# Designing a minibinder for a bacterial DUF2283 protein

The target is a DUF2283 domain-containing protein from bacteria. Its site consists mostly of strands, with adjoining loops and a little helix, and mixes acidic side chains with hydrophobic and uncharged polar ones.

Target sequence: MNKVIKIIHDSVGETITVYFDDPEKSEVCEETGEGIILIKDKENNIIGFEKLYFKLEDDINPIFQLETNLARAK

Starting design, an 85-residue minibinder: SSPVFEGASEAPRAMILRRVKRIIERGVEEGLSIDIVVSALRDQVVNVLARPVSQEQVDDVIKYVLERYRDEFPELYEELMRALN

This is the structural model for those sequences.
């Protein structure tokens, strides 16, 4: 089974949102007071977050790099 | 009213309200075209709802939320309502 990490950049609203779980599970938002809003499910688990005021200069496209250190059985 | 908006959980409702507000403010501040603003609004509602919805359902959500800004941004409100029909 694949785990999808979804990243949404809103260039007009200047936000970036990251989901570590299914966005449909979103139940409650919790503001942290530093431009980060936590997204939580019905069981109060954090399933994502939104970074407010994520501004990029014109001509700049964001690049997301994934690095994963895989543990191997051998 | 919007059954899609009112039927959503607290988080998606709060996210839609906040993102619509921000996009409207940016549209006014930057003088963005109506097409850019409408496209951004539709994208964010689709992304927040995170399930299959028709454009008509998305536009209904937008129109419902836009009523909050009718007095503050009357010209933009009227242009957006025309674009959303």
């Amino acid at each position: 089974m694949n785990k999808v990490i979804k990243i949404i950049h809103d260039s007009v609203g200047e936000t970036i949102t990251v989901y570590f779980d299914d966005p449909e599970k979103s139940e409650v938002c919790e503001e942290t007071g530093e431009g980060i809003i936590l997204i939580k499910d019905k069981e109060n688990n954090i399933i994502g977050f939104e970074k407010l005021y994520f501004k990029l200069e014109d001509d700049i496209n964001p690049i997301f790099q994934l690095e994963t250190n895989l543990a191997r059985a051998k | 009213s919007s059954p899609v908006f009112e039927g959503a959980s607290e988080a998606p409702r709060a996210m839609i309200l906040r993102r619509v507000k921000r996009i409207i403010e940016r549209g006014v501040e930057e003088g963005l075209s109506i097409d850019i603003v409408v496209s951004a609004l539709r994208d964010q509602v689709v992304n927040v709802l995170a399930r299959p919805v028709s454009q008509e359902q998305v536009d209904d959500v937008i129109k419902y939320v836009l009523e909050r800004y009718r007095d503050e941004f009357p010209e933009l409100y009227e242009e957006l309502m025309r674009a959303l029909n």

All structures and changes in binding here come from computation, not experiment. Each design is made from and compared with the reference, the best design so far.

## Design 1

What happens with P to N at position 12 and R to L at position 19, both in the binder's second helix?

Prediction: The design is predicted to bind far worse. In the reference, binder P12 rests against target S26, while binder R19 hydrogen-bonds to target T17 and forms a salt bridge with target E50. Leucine can make neither polar interaction, a plausible cost, but the variant cannot be placed reliably and the edits cannot be separated.

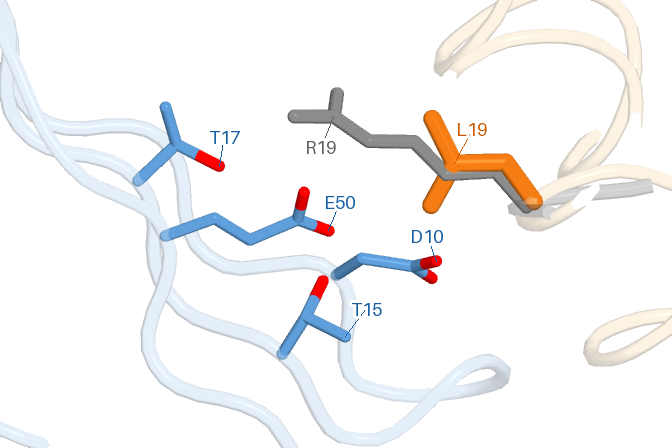
R to L at position 19, overlaid on the reference pose, with the old side chain gray, the new one orange and target D10, T15, T17 and E50 blue. Here and below, any dashes link polar atoms that lie close in one sampled model; some don't hold up in repeat predictions, and the text doesn't count them.

## Design 2

How do E to D at position 10 and M to D at position 15, both in helix 2, affect binding?

Prediction: Predicted affinity decreases. Binder E10 only grazes target E27 and V28, and its replacement has no lasting contact. Binder M15 lies against target C29 and I39, whereas D15 hydrogen-bonds to target Y19 and touches target S26. The binder shifts, its R13 gaining a salt bridge to target E24 and its S9 losing target E27. Giving up hydrophobic contact while bringing another acid to an acidic surface may be responsible.

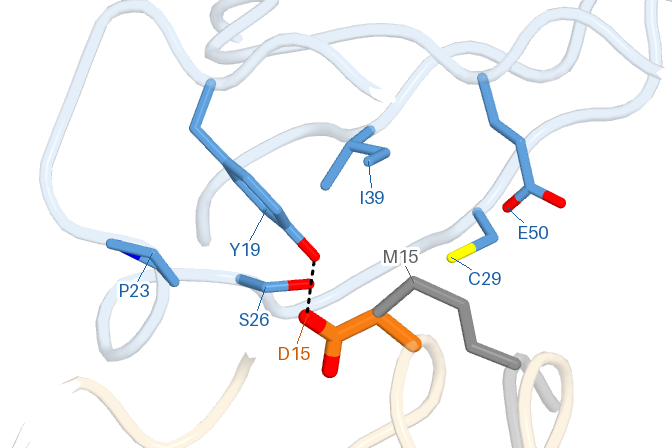
M to D at position 15, with target Y19, S26, C29, I39 and E50.

## Design 3

What follows from A to S at position 11 and R to E at position 19, in helix 2?

Prediction: The pair is computed to be strongly unfavorable. In the reference, binder A11 nestles against target S26, E27 and V28, with a backbone-to-backbone hydrogen bond to E27. Serine adds polarity there, and binder E19 would face target E50, the acid that arginine pairs with. Repulsion is a reasonable inference, though no dependable model of the complex is available to support it.

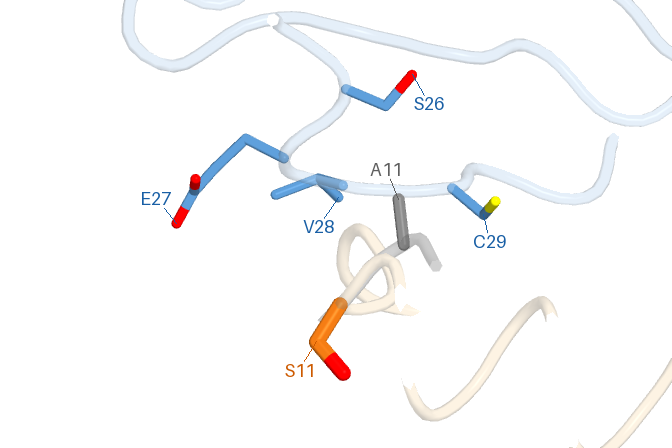
A to S at position 11, overlaid on the reference pose, with target S26, E27, V28 and C29.

## Design 4

How does the binder fare with R to V at position 18 and R to M at position 19, neighbors in helix 2?

Prediction: It underperforms badly in silico. Both arginines form salt bridges with target E50 in the reference, and binder R18 also lies along target I37 and L52. The variant's placement is too uncertain to read contacts from, but two nonpolar replacements would presumably leave that acid without a partner.

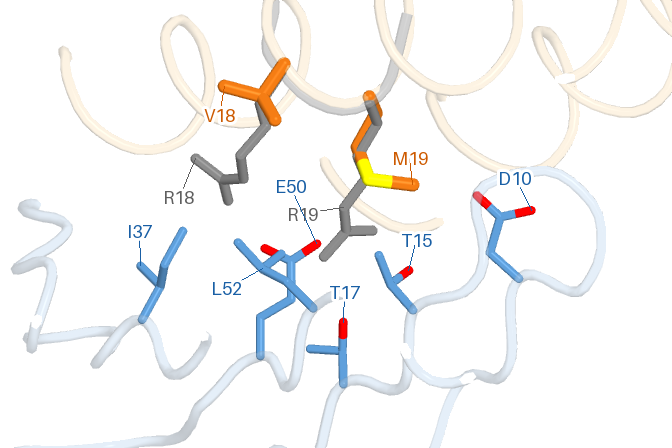
R to V at position 18 and R to M at position 19, overlaid on the reference pose, with target T17, I37, E50 and L52.

## Design 5

What is the effect of S to P at position 9, in the loop before helix 2, with R to N at position 19?

Prediction: The design is predicted to bind better and becomes the reference, carrying both edits forward. Binder P9 stays against target E27 without serine's hydrogen bond. Binder N19 hydrogen-bonds to target E50, giving up the salt bridge and the bond to target T17. A neutral hydrogen-bond donor thus seems sufficient here, and proline may stiffen the loop, but neither edit can be credited alone.

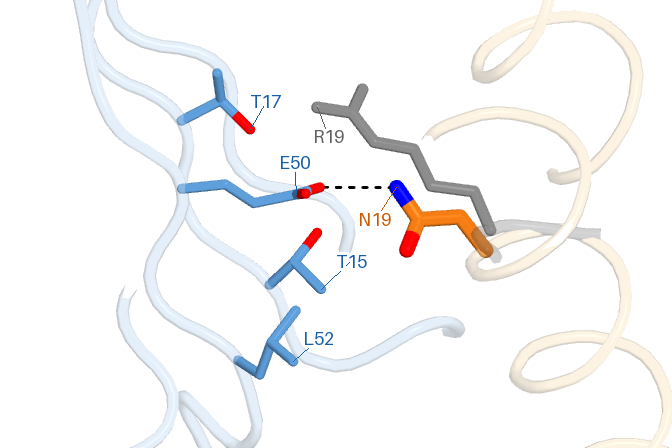
R to N at position 19, with target T15, T17, E50 and L52.

## Design 6

What does R to Y at position 26, farther along helix 2, do?

Prediction: Predicted affinity decreases sharply. Binder R26 touches target V12 and E14, hydrogen-bonding to the backbone of the first and forming a salt bridge with the second. Tyrosine touches both but makes neither polar interaction. Although binder R22 gains a hydrogen bond to the backbone of target G13, the result suggests that bulk cannot replace arginine's charged tip.

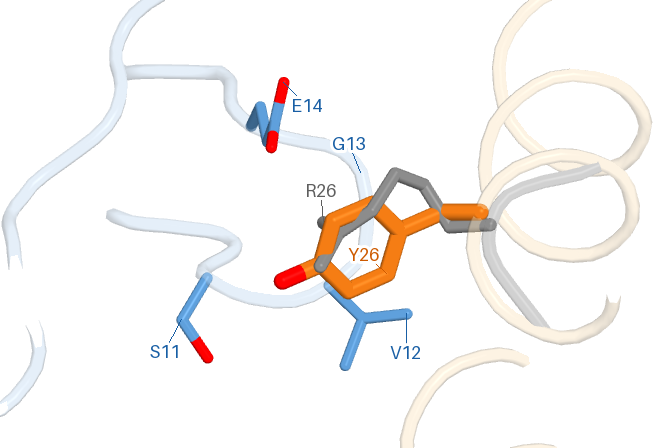
R to Y at position 26, with target S11, V12, G13 and E14.

## Design 7

What comes of A to G at position 11, in helix 2, with Q to L at position 44, in helix 3?

Prediction: The combination is computed to be highly unfavorable. Glycine removes the methyl group that binder A11 sets against target S26, E27 and V28, and may loosen the helix. Binder Q44 only brushes target D10, though leucine would offer that acid no polar partner. With no trustworthy bound structure, either edit could be responsible.

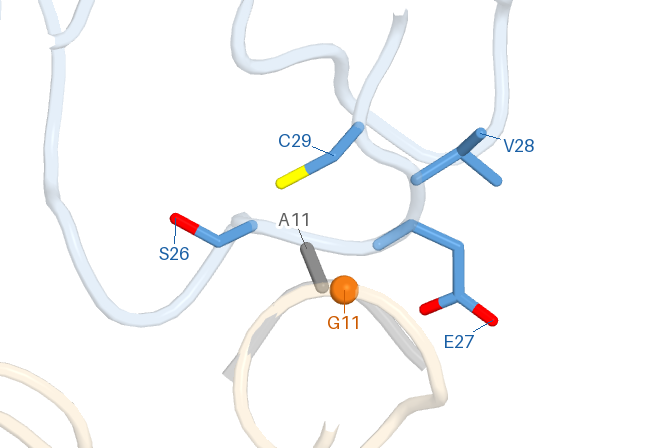
A to G at position 11, overlaid on the reference pose, with target S26, E27, V28 and C29.

## Design 8

How does P to K at position 12, early in helix 2, compare with the reference?

Prediction: It is predicted to bind worse. Lysine keeps proline's contact with target S26 and also reaches target E24, without forming a salt bridge. These contacts do not explain the decline; proline's rigidity may help shape the start of the helix.

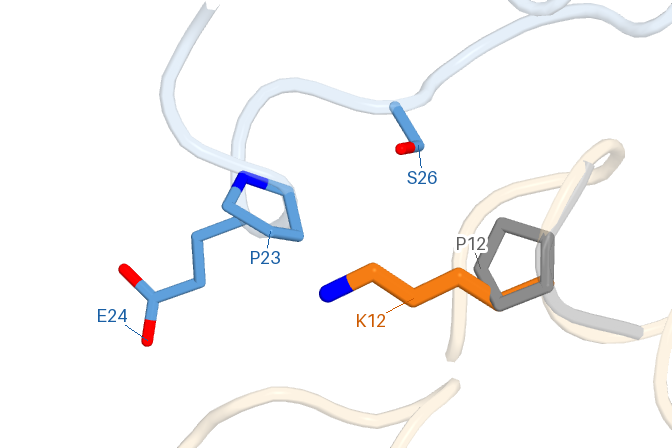
P to K at position 12, with target P23, E24 and S26.

## Design 9

What happens with R to E at position 18, in helix 2, and L to A at position 32, in the following loop?

Prediction: The design underperforms by a wide margin in silico. Binder E18 loses arginine's salt bridge to target E50 and its contact with target I37, and scarcely reaches target L52. Binder A32 loses leucine's faint contact with target V12, and binder R22 no longer pairs with target E14. Reversing a charge near an acid is a likely contributor, though it is not tested alone.

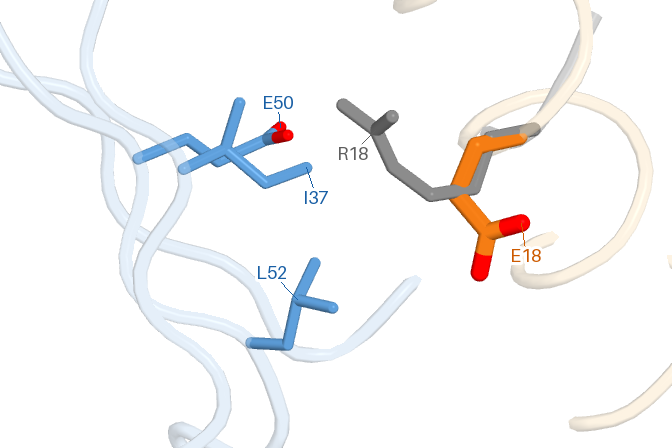
R to E at position 18, with target I37, E50 and L52.

## Design 10

What is the result of I to W at position 23, in helix 2?

Prediction: The design is predicted to bind much worse. Binder I23 sits against target V12; tryptophan keeps that contact and adds a hydrogen bond to target D10, as does binder Q44. However, binder N19 loses its bond to target E50, and binder A40 loses target V12. The large ring probably disturbs the surrounding fit more than the new bonds repay.

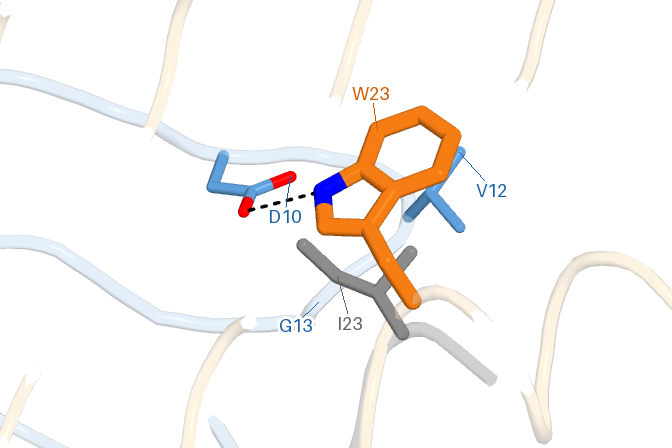
I to W at position 23, with target D10, V12 and G13.

## Design 11

How does L to K at position 32, in the loop after helix 2, affect binding?

Prediction: Predicted affinity is about the same, and the edit is not kept. Leucine skims target V12, while lysine skims target D58. Binder R26 loses its hydrogen bond to the backbone of target V12 as binder R22 gains one to that of target G13, so the changes may offset each other.

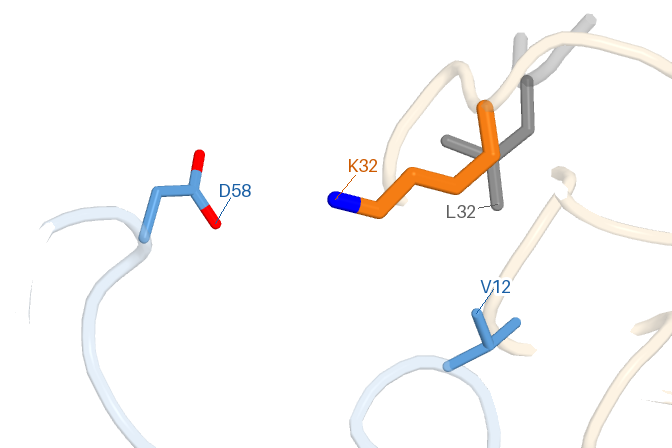
L to K at position 32, with target V12 and D58.

## Design 12

What follows from R to F at position 18, in helix 2, and A to L at position 50, in the loop after helix 3?

Prediction: Predicted affinity decreases greatly. Binder F18 lies against target E31 and I37 but lacks arginine's contact with target L52 and salt bridge to target E50. Binder L50 touches target P23 as alanine does, while neighboring binder R51 loses target E24. The lost charge, the bulkier loop or both may be at fault.

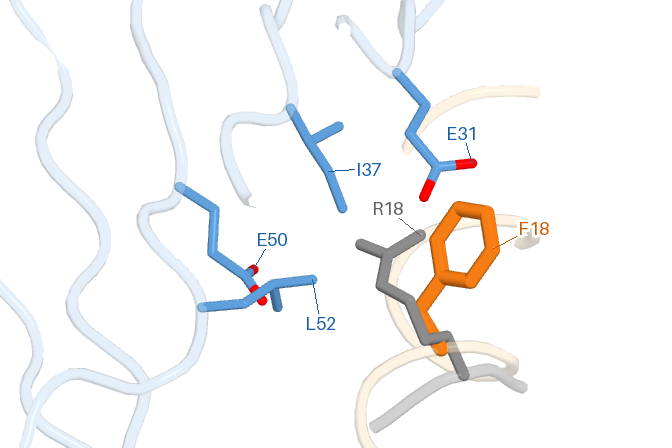
R to F at position 18, with target E31, I37, E50 and L52.

## Design 13

What does R to L at position 22, in helix 2, change?

Prediction: The edit is computed to be roughly neutral, and the reference stands. Binder R22 touches target G13 and forms a salt bridge with target E14, whereas leucine only grazes target G13, T15 and L52. This salt bridge seems dispensable, perhaps because binder R26 pairs with the same acid.

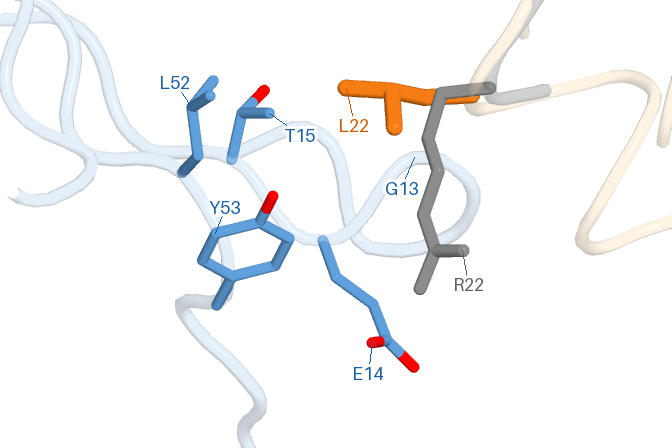
R to L at position 22, with target G13, E14, T15, L52 and Y53.

## Design 14

How does the binder fare with M to R at position 15, in helix 2?

Prediction: It outperforms the reference in silico, and the edit is carried forward. Arginine preserves methionine's contacts with target C29 and I39, and adds hydrogen bonds to target T17 and Y19 and a salt bridge to target E50. Its hydrocarbon stem appears to serve the hydrophobic patch while its charged tip satisfies the polar groups alongside.

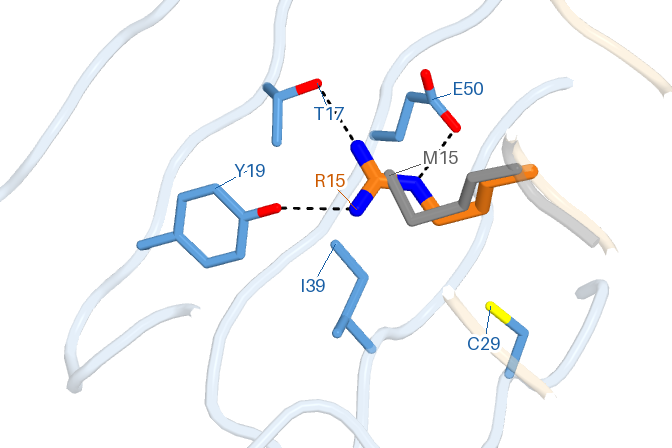
M to R at position 15, with target T17, Y19, C29, I39 and E50.

## Design 15

What is the effect of V to I at position 48, in helix 3?

Prediction: Predicted affinity increases, making this design the reference. Neither side chain has a persistent target contact, so direct interaction does not explain the gain. Elsewhere, binder R22 gains a hydrogen bond to the backbone of target G13, binder L32 settles against target V12, and binder Q44 trades its hydrogen bond with target D10 for packing. The extra carbon may adjust the binder's internal fit.

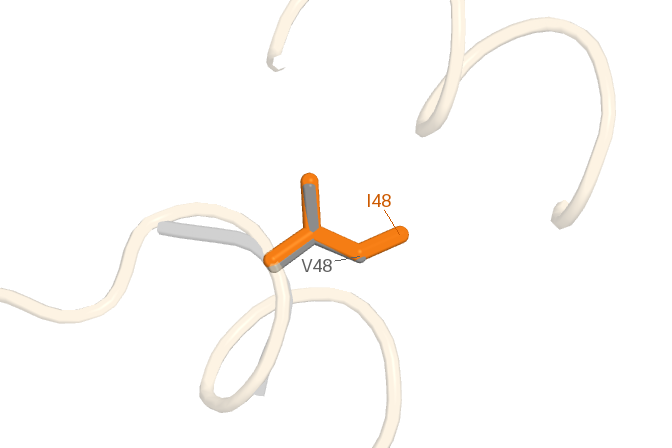
V to I at position 48, with no target residue near enough to be drawn.

## Design 16

What happens with P to K at position 9, in the loop before helix 2, and A to M at position 40, in helix 3?

Prediction: The design is predicted to bind far worse. Binder K9 keeps proline's contact with target E27 and adds a salt bridge to it, while binder M40 touches target V12 as alanine does. Binder A50 loses target E24, but the contacts hardly explain so large a drop. A looser loop or crowding by methionine could contribute.

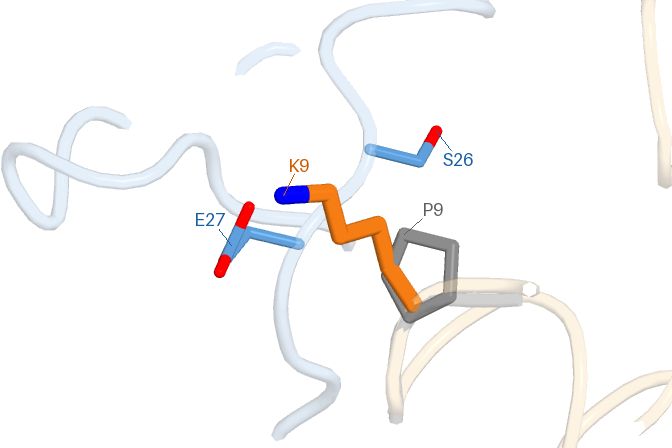
P to K at position 9, with target S26 and E27.

## The best design

Design 15 is the best overall and is predicted to bind far better than the start. It carries S to P at position 9, M to R at position 15, R to N at position 19 and V to I at position 48.

Final sequence: SSPVFEGAPEAPRARILRNVKRIIERGVEEGLSIDIVVSALRDQVVNILARPVSQEQVDDVIKYVLERYRDEFPELYEELMRALN

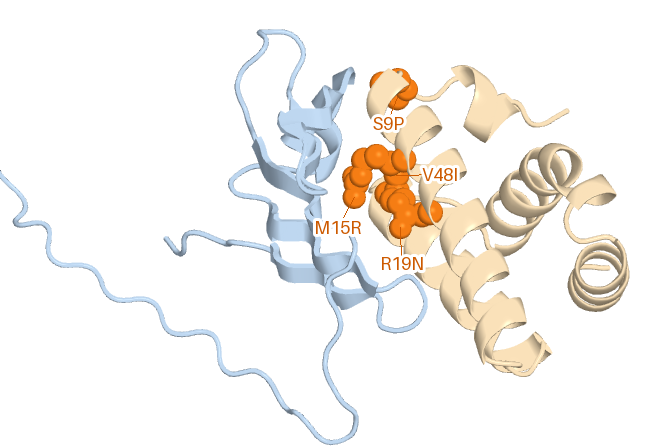
The final complex, with the target pale blue, the binder pale orange and the side chains that differ from the start as orange spheres.

## What this target wants from a binder

The predictions favor an interface carried by helix 2, with arginines that combine packing and polar bonds. Binder R15 reaches target T17, Y19, I39 and E50, and binder R26 holds target V12 and E14. Binder R18 covers target I37 and L52, although its salt bridge is absent from the final model. Position 19 appears to need a hydrogen-bond donor for target E50, such as asparagine, while position 22 tolerates leucine.

The models also favor compact binder residues, P9, A11 and P12, along the target stretch from S26 to C29, and modest hydrophobic ones, binder I23 and A40, around target V12. Isoleucine is preferred to valine at binder position 48, apparently indirectly.

The predictions argue against aromatic rings at binder positions 23 and 26 and lysine at 12. With less certainty, since the edits come in pairs, they also disfavor acids at 15, 18 and 19 and nonpolar side chains at 18 and 19. They favor adding polar bonds where the existing fit is preserved.